# Fitting an antibody to a staphylococcal MarR-type protein

A tyrosine on a strand stands out in this mostly helical site on a Staphylococcus HTH MarR-type domain-containing protein. The binder is an antibody Fv.

Target: MEFTYSYLFRMISHEMKQKADQKLEQFDITNEQGHTLGYLYAHQQDGLTQNDIAKALQRTGPTVSNLLRNLERKKLIYRYVDAQDTRRKNIGLTTSGIKLVEAFTSIFDEMEQTLVSQLSEEENEQMKANLTKMLSSLQ

Starting design: VH: QVQLQQSGAELARPGASVKLSCKASGYSFTSYTMQWLKQRPGQGLEWIGAISPFFDSTKFTQKFKDKATLTADKSSTTAYMQLSSLASEDSAVYYCARKKGIDIGFDYWGQGTTLTVSS VL: QAVVTQESALTTSPGETVTLTCRSSTGINPEVMSVNWVQEKPDHLFTGLIGGTTNRNPGVPARFSGSLIGDKAALIITGAQTEDEAIYFCALDHNGIFVFGGGTKLTVL

This is the structural model for those sequences.
Amino acid sequence: MEFTYSYLFRMISHEMKQKADQKLEQFDITNEQGHTLGYLYAHQQDGLTQNDIAKALQRTGPTVSNLLRNLERKKLIYRYVDAQDTRRKNIGLTTSGIKLVEAFTSIFDEMEQTLVSQLSEEENEQMKANLTKMLSSLQ
Amino acid sequence: QVQLQQSGAELARPGASVKLSCKASGYSFTSYTMQWLKQRPGQGLEWIGAISPFFDSTKFTQKFKDKATLTADKSSTTAYMQLSSLASEDSAVYYCARKKGIDIGFDYWGQGTTLTVSS
Amino acid sequence: QAVVTQESALTTSPGETVTLTCRSSTGINPEVMSVNWVQEKPDHLFTGLIGGTTNRNPGVPARFSGSLIGDKAALIITGAQTEDEAIYFCALDHNGIFVFGGGTKLTVL
């Protein structure tokens, strides 16, 4: 049973996506909404406008406007006036939005642990080193 | 057993830099943020900042954003805080503590690292 | 930045209920903020008690509870014990940025 690297990467990616989709279904958000919330979680201390989010997600203004409106309706984000520029509207996570992102983190950590659960510590270290070399070959 | 083991006492001169470490064990390092706090003699706790190893992101109070640099090494499950341009007011005990989300608050703490800045 | 204020000292007796309070100059809006409580015992022994304003950390005795009463957060110790003599800090959490109060010294006589 010898598989190409290409086949193994595709199968592992497919299985991880299937498991993630199953675990995240309970949160009633789209993948794009999840990425938006994660970005806010990581960067909101600096004050993020709708335009900042549009640039970061590489999306159009109307698309991001609809996305943010839906998140606001779900009470996962809120808007506030910038402390130094009253014309600037910033976007932040509510307590509910933060809790949702934190639940994502736990799910992805569990998936990572499952992925490597049959590897010894030495095997895991060597696998990461080898995968890093392969990645460097493609960059 | 969750354990946060901090590096030993430091003695430094004004203007120098120091790098403190916090080695985590007994839990999934990326599932928790690592928090850093300062306590000067006879004073309460002062929050410096935090690092999320999952998001590779940091947060700081305004006071410390130019004083402290936070990093984490996932392979050694060790968080680091570097303090620059040391002055006498930086003499304190520094703690690391972990936190998971909003609902679990600073549940495990390191033993503290004493920093003395002497002229 | 918010100013977080706590009683400097409180005295209670074993078996009594004591309430420690935590107030923020900006108010405490539960939609975007929460409060944590931390206990410091002698020789810098720190223990987190409460996260998310009301959630007891695993392993914390049931006599400790957290709540939001009016515009203040509260740590309530129902049936105080002599080992509860300690300094108690509240920390205001706004999106993972924390401001600590000055701490309350609780004496149990």
């Amino acid at each position: 049973m010898e598989f190409t690297y290409s086949y193994l990467f595709r199968m592992i990616s497919h299985e991880m996506k299937q498991k993630a989709d199953q675990k995240l279904e309970q949160f009633d958000i789209t993948n794009e909404q999840g990425h938006t919330l994660g970005y806010l979680y990581a960067h909101q201390q600096d004050g993020l406008t709708q335009n900042d989010i549009a640039k970061a997600l590489q999306r159009t203004g109307p698309t991001v406007s609809n996305l943010l409106r839906n998140l606001e309706r779900k009470k996962l984000i809120y808007r506030y006036v910038d402390a130094q520029d009253t014309r600037r509207k910033n976007i932040g996570l509510t307590t509910s939005g933060i809790k949702l992102v934190e639940a994502f983190t736990s799910i992805f950590d569990e998936m990572e642990q499952t992925l490597v659960s049959q590897l010894s510590e030495e095997e895991n270290e060597q696998m990461k080193a080898n995968l890093t070399k392969m990645l460097s070959s493609l960059q | 057993q969750v354990q946060l083991q901090q590096s030993g006492a430091e003695l430094a001169r004004p203007g120098a830099s120091v790098k403190l470490s916090c080695k985590a064990s007994g839990y999934s390092f990326t599932s928790y943020t690592m928090q850093w706090l300062k306590q000067r003699p006879g004073q309460g706790l002062e929050w410096i900042g935090a690092i999320s190893p999952f998001f590779d992101s940091t947060k700081f109070t305004q006071k410390f954003k130019d004083k402290a640099t936070l990093t984490a090494d996932k392979s050694s499950t060790t968080a680091y805080m570097q303090l620059s341009s040391l002055a006498s007011e930086d003499s304190a005990v520094y703690y690391c503590a972990r936190k998971k989300g909003i609902d679990i608050g600073f549940d495990y703490w390191g033993q503290g690292t004493t920093l003395t800045v002497s002229s | 930045q918010a100013v977080v204020t706590q009683e400097s000292a409180l005295t209670t007796s074993p078996g009594e209920t004591v309430t420690l309070t935590c107030r923020s100059s900006t108010g405490i809006n539960p939609e975007v903020m929460s409060v944590n409580w931390v206990q410091e015992k002698p020789d810098h022994l720190f223990t987190g008690l409460i996260g998310g304003t009301t959630n007891r950390n695993p392993g914390v005795p049931a006599r400790f509870s957290g709540s939001l009463i009016g515009d203040k957060a509260a740590l309530i110790i129902t049936g105080a014990q002599t080992e509860d003599e300690a300094i108690y800090f509240c920390a205001l959490d706004h999106n993972g940025i924390f401001v600590f109060g000055g701490g309350t010294k609780l004496t149990v006589l």

All structures and binding changes here are computed predictions, not lab measurements. Numbering runs sequentially along each chain; binder residues carry VH or VL, and the rest are the target's. Each variant is built on the best design so far, the template.

Initially, that tyrosine, target Y78, meets VL V32 and VL H94. VH F54, VH F55 and VH I102 lie against the target's helices, while VH D103 pairs with target K99.

## VH K59W+I102V

Problem: What's the verdict on VH K59W+I102V?

Solution: Neutral, with predicted binding about unchanged. In CDR-H2, VH W59 rests on target Q45, which the lysine only grazed. In CDR-H3, the smaller VH V102 still touches target T95, I98 and K99 but loses the backbone hydrogen bond to E102. Gains and losses may cancel, and the template stays.

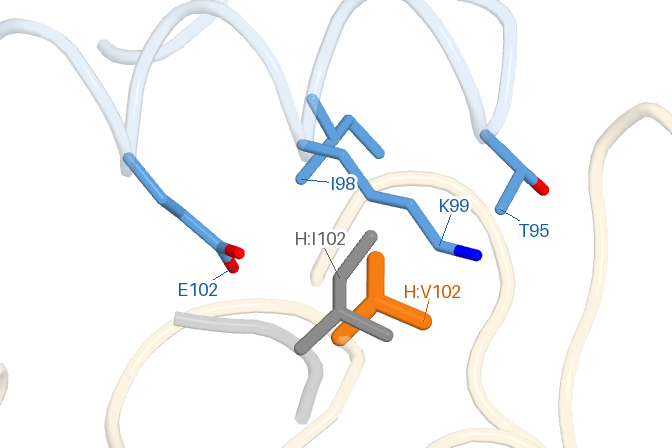
VH I102V, old side chain gray and new orange, with target T95, I98, K99 and E102 in blue. In every panel, a dashed line is a polar contact in that particular model; the text counts only contacts that most of the models share.

## VH G101R+I102W

Problem: Is VH G101R+I102W tolerated without loss of affinity?

Solution: Yes, modelled affinity holds about level, and the template stays. VH R101, like the glycine, only brushes target E102. The bulky VH W102 keeps target K99 but gives up T95 and I98, and the VH D103 salt bridge disappears. The contacts don't explain why this costs so little.

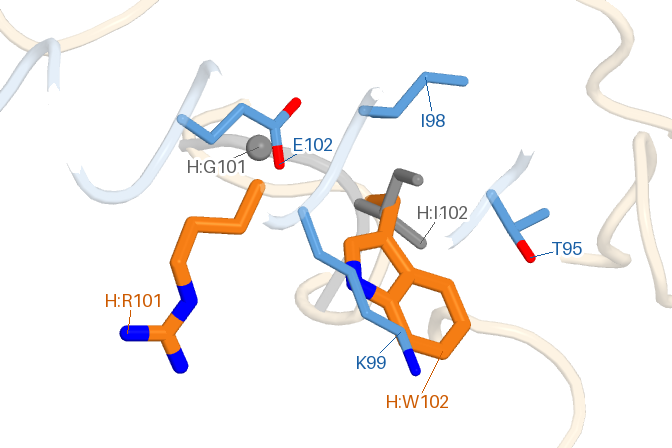
VH G101R+I102W with target T95, I98, K99 and E102.

## VH S57I+T58L

Problem: Is VH S57I+T58L likely to hurt the interaction?

Solution: No, it is predicted to stay much the same. VH I57 adds target Y41 to the serine's contact with A42, while VH L58 still hardly reaches Q45. Extra hydrophobic bulk seems to buy little here, and neither substitution is kept.

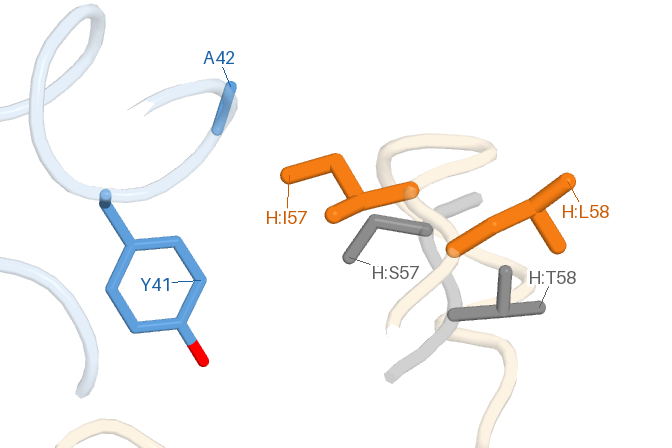
VH S57I+T58L with target Y41 and A42.

## VH I102L + VL N95R

Problem: Is binding worse or better with VH I102L + VL N95R?

Solution: Better, in the prediction, and this becomes the template. VH L102 preserves the isoleucine's contacts. In CDR-L3, VL R95 keeps target Q44, trades I98 for Y80 and hydrogen-bonds to Y78. Arginine's reach and polar tip plausibly suit these strand tyrosines, although the leucine may also contribute.

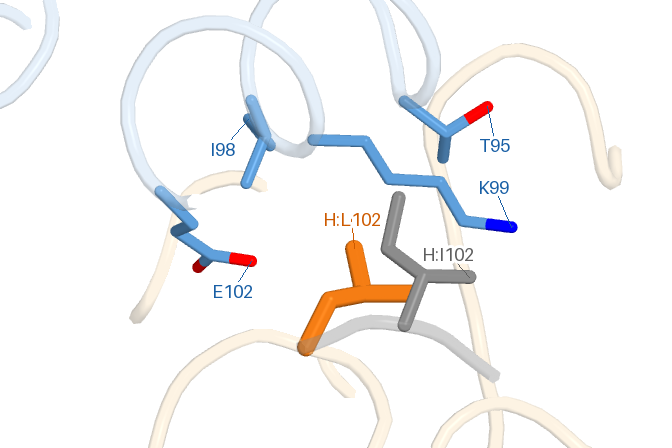
VH I102L with target T95, I98, K99 and E102.

## VH G101N + VL I97L

Problem: How does VH G101N + VL I97L affect recognition of the target?

Solution: Predicted recognition improves, and both substitutions carry forward. VH N101 settles against target E102, which glycine scarcely reached, while VL L97 stays on Q45. VL R95 also gains packing against target Y78 and a hydrogen bond to Y80. Either substitution could be responsible.

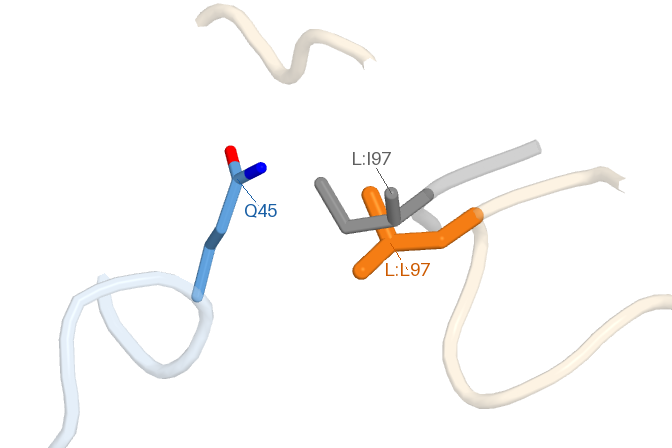
VL I97L with target Q45.

## VH S28N+D103S + VL R95Y

Problem: What's the verdict on VH S28N+D103S + VL R95Y?

Solution: Unfavourable, with far weaker predicted binding, so the template stands. There, VH S28 hydrogen-bonds to target Q113, VH D103 pairs with K99, and VL R95 bonds to Y78 and Y80. The variant cannot be placed reliably, so its contacts are unknown. Removing two interacting charged side chains is a plausible cause.

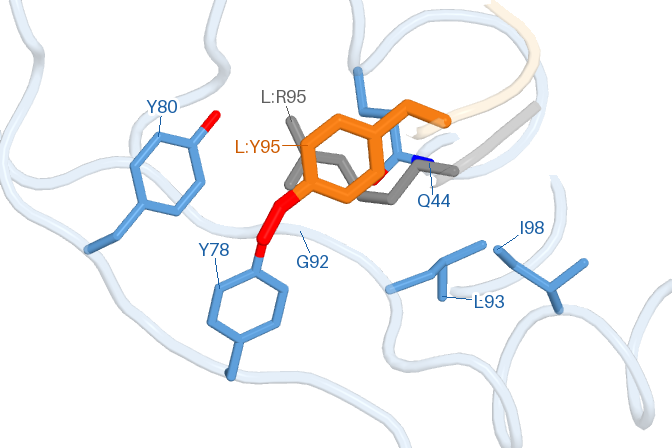
VL R95Y with target Q44, Y78, Y80 and I98.

## VH S31D+T58H

Problem: Is VH S31D+T58H tolerated without loss of affinity?

Solution: No, computed affinity falls sharply, and the pair is dropped. In CDR-H1, VH S31 hydrogen-bonds to target D109, whereas aspartate finds no stable contact, perhaps because the two acids repel. VH H58 gains a backbone hydrogen bond to target Q45, but VH F54 loses F108.

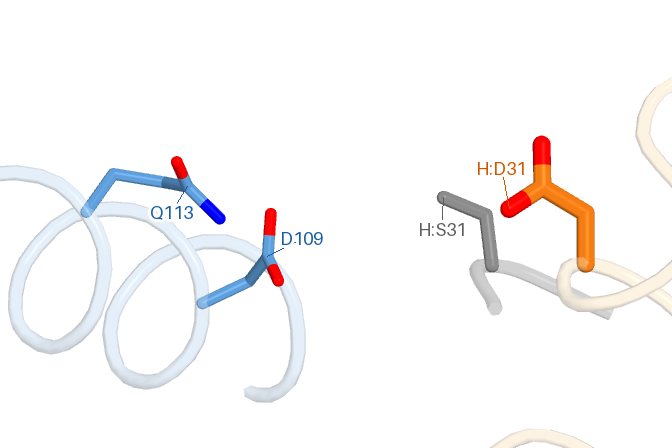
VH S31D with target D109 and Q113.

## VH S28N+F55Y

Problem: Is VH S28N+F55Y likely to hurt the interaction?

Solution: No, the modelled interaction is about the same, and the template stays. VH N28 shifts a hydrogen bond from target Q113 to D109. VH Y55 keeps a ring on target Y41, exchanging A42 and V101 for packing and a hydrogen bond with T105. These look like even trades.

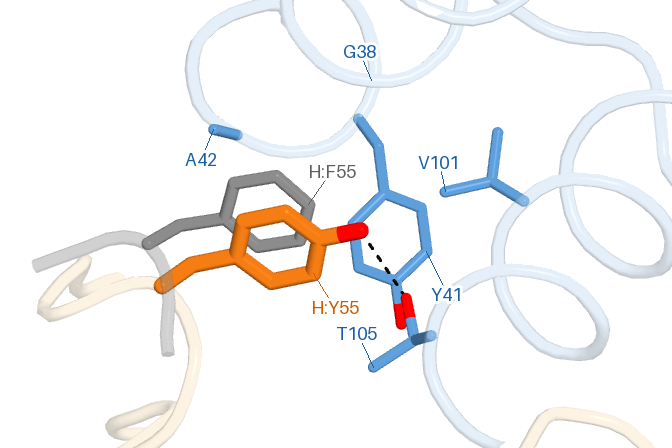
VH F55Y with target Y41, A42, V101 and T105.

## VH D103G + VL L97I

Problem: Is binding worse or better with VH D103G + VL L97I?

Solution: Far worse, as computed, and neither is kept. No dependable structure of the complex emerges. Glycine removes the acid that pairs with target K99 and may loosen CDR-H3. VL I97 merely restores the starting residue beside target Q45, so suspicion falls on VH D103G, without proof.

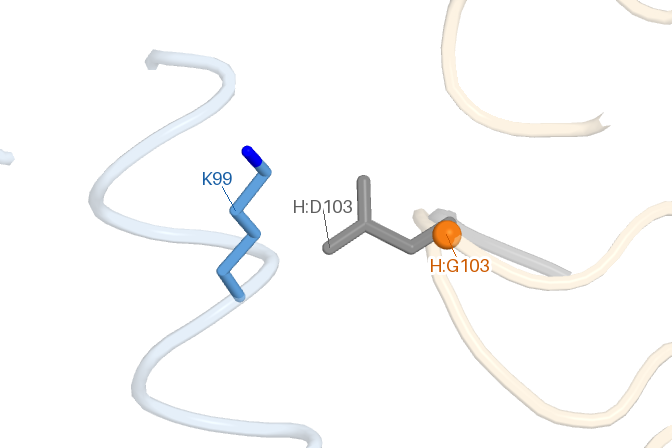
VH D103G, laid onto the template's pose, with target K99.

## VH S31N+L102R

Problem: What does VH S31N+L102R do to recognition?

Solution: Predicted recognition suffers badly, so the template remains. VH L102 lies against target T95 and I98, and arginine would bring positive charge to that patch, next to K99. VH N31 might also disturb the serine's bond to target D109. Both ideas are tentative, since the variant's placement is uncertain.

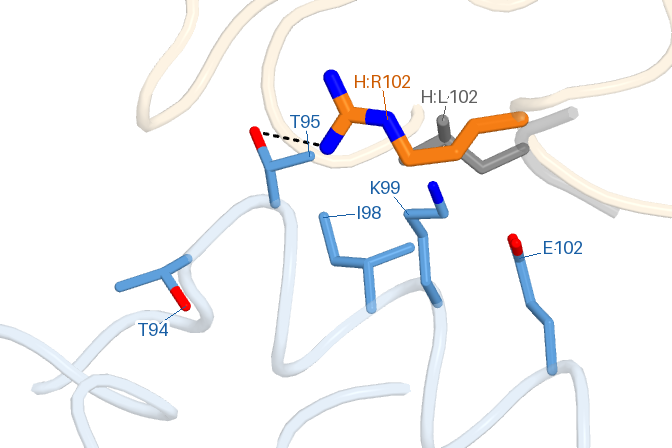
VH L102R with target T95, I98, K99 and E102.

## VH K59Q + VL R95I

Problem: What's the verdict on VH K59Q + VL R95I?

Solution: Unfavourable, with weaker binding expected, and both are discarded. VL I95 retains only target Q44, losing I98 and both strand tyrosines, to which its side chain cannot hydrogen-bond. VH Q59 touches target Q45 but gives up the lysine's bond to the Y41 backbone. Either loss could matter.

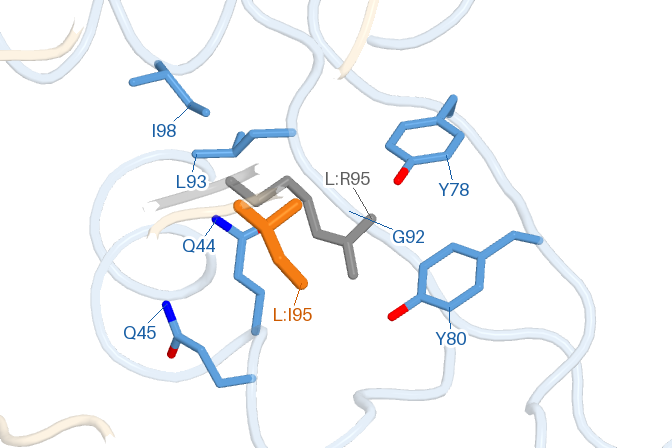
VL R95I with target Q44, Y78, Y80 and I98.

## VH S28N+F55V

Problem: Is VH S28N+F55V tolerated without loss of affinity?

Solution: No, predicted affinity drops, and the template holds. VH F55 covers target Y41, A42 and V101, whereas valine makes no lasting contact. VH N28 loses the serine's bond to target Q113. Since VH S28N was tolerated alongside VH F55Y, the missing ring is the likelier cause.

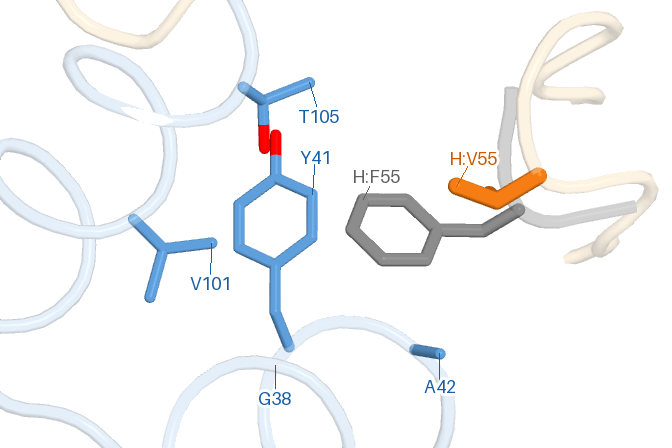
VH F55V with target G38, Y41, A42 and V101.

## VH F55L+N101R

Problem: Is VH F55L+N101R likely to hurt the interaction?

Solution: Yes, the predicted damage is large, and neither is kept. VH L55 holds target Y41 and A42 but loses V101, while VH R101 stays against E102. Elsewhere, VH F54 leaves target F108 and the VH D103 salt bridge breaks. Arginine at VH 101 was tolerated on an earlier template, so the lost ring or the combination may be responsible.

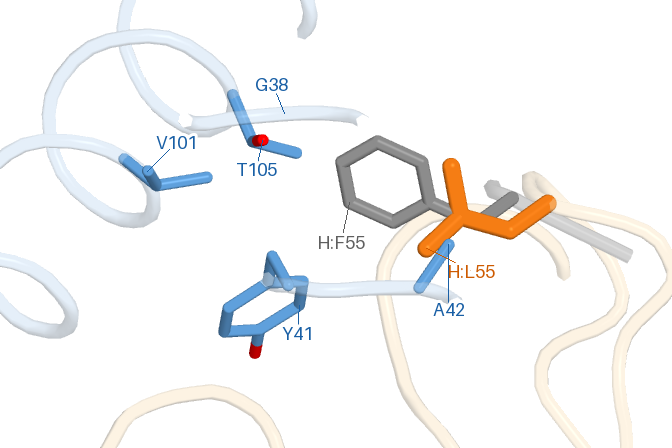
VH F55L with target G38, Y41, A42 and V101.

## VH N101Y + VL E31Y+V32F

Problem: Is binding worse or better with VH N101Y + VL E31Y+V32F?

Solution: Better, as modelled, and all three carry forward. VH Y101 extends from target E102 to Y41 and T105, and neighbouring VH K100 gains a hydrogen bond to S106. In CDR-L1, VL Y31 keeps its backbone bonds to target T95 and adds packing against K75, Y78 and T94. VL F32 stays on target Y78. Broader aromatic coverage probably helps, though no substitution is isolated.

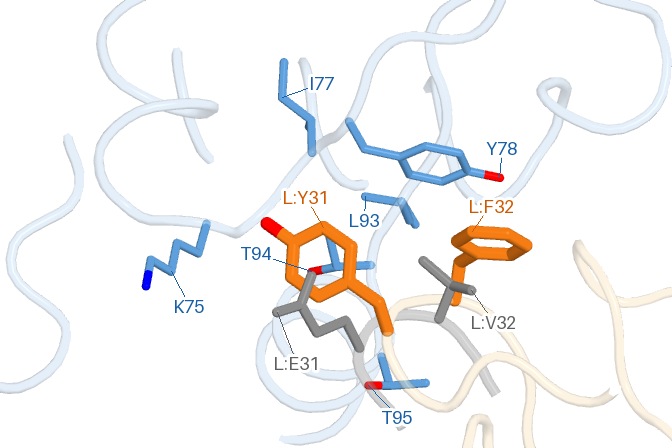
VL E31Y+V32F with target K75, Y78, T94 and T95.

## The final design: VH G101Y+I102L + VL E31Y+V32F+N95R+I97L

That variant is the best overall, with a confidently modelled interface and far better predicted binding than the start.

Final design: VH: QVQLQQSGAELARPGASVKLSCKASGYSFTSYTMQWLKQRPGQGLEWIGAISPFFDSTKFTQKFKDKATLTADKSSTTAYMQLSSLASEDSAVYYCARKKYLDIGFDYWGQGTTLTVSS VL: QAVVTQESALTTSPGETVTLTCRSSTGINPYFMSVNWVQEKPDHLFTGLIGGTTNRNPGVPARFSGSLIGDKAALIITGAQTEDEAIYFCALDHRGLFVFGGGTKLTVL

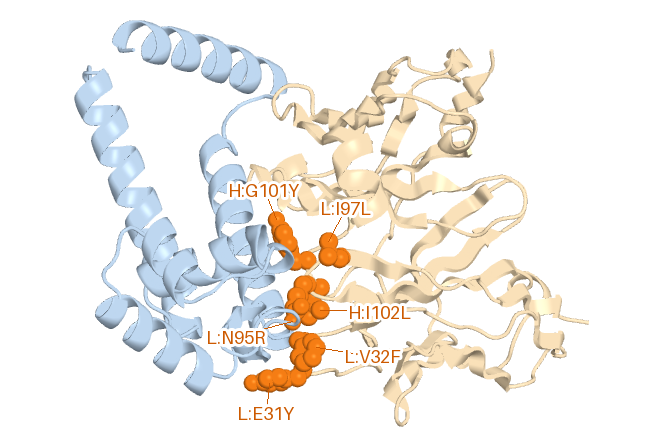
The final complex, target pale blue and binder pale orange, with side chains that differ from the start as orange spheres.

## What this target wants

Every variant combines substitutions, so these preferences are inferences. Along the helices, the predictions favour rings: VH F54 on target T105 and F108, phenylalanine or tyrosine at VH 55 on Y41, and VH Y101 across Y41, E102 and T105. VH 102 accepts several hydrophobic side chains near target K99.

Around the strands, they favour VL R95 hydrogen-bonding to target Y78 and Y80, with aromatics at VL 31 and VL 32. They also favour keeping the small, polar VH S31 opposite target D109 and the acidic VH D103 opposite K99, although one variant loses that salt bridge at no evident cost.

The changes to avoid are those that accompany weaker predicted binding: an aliphatic residue at VH 55, aspartate or asparagine at VH 31, arginine at VH 102, and replacement of VH D103 or VL R95.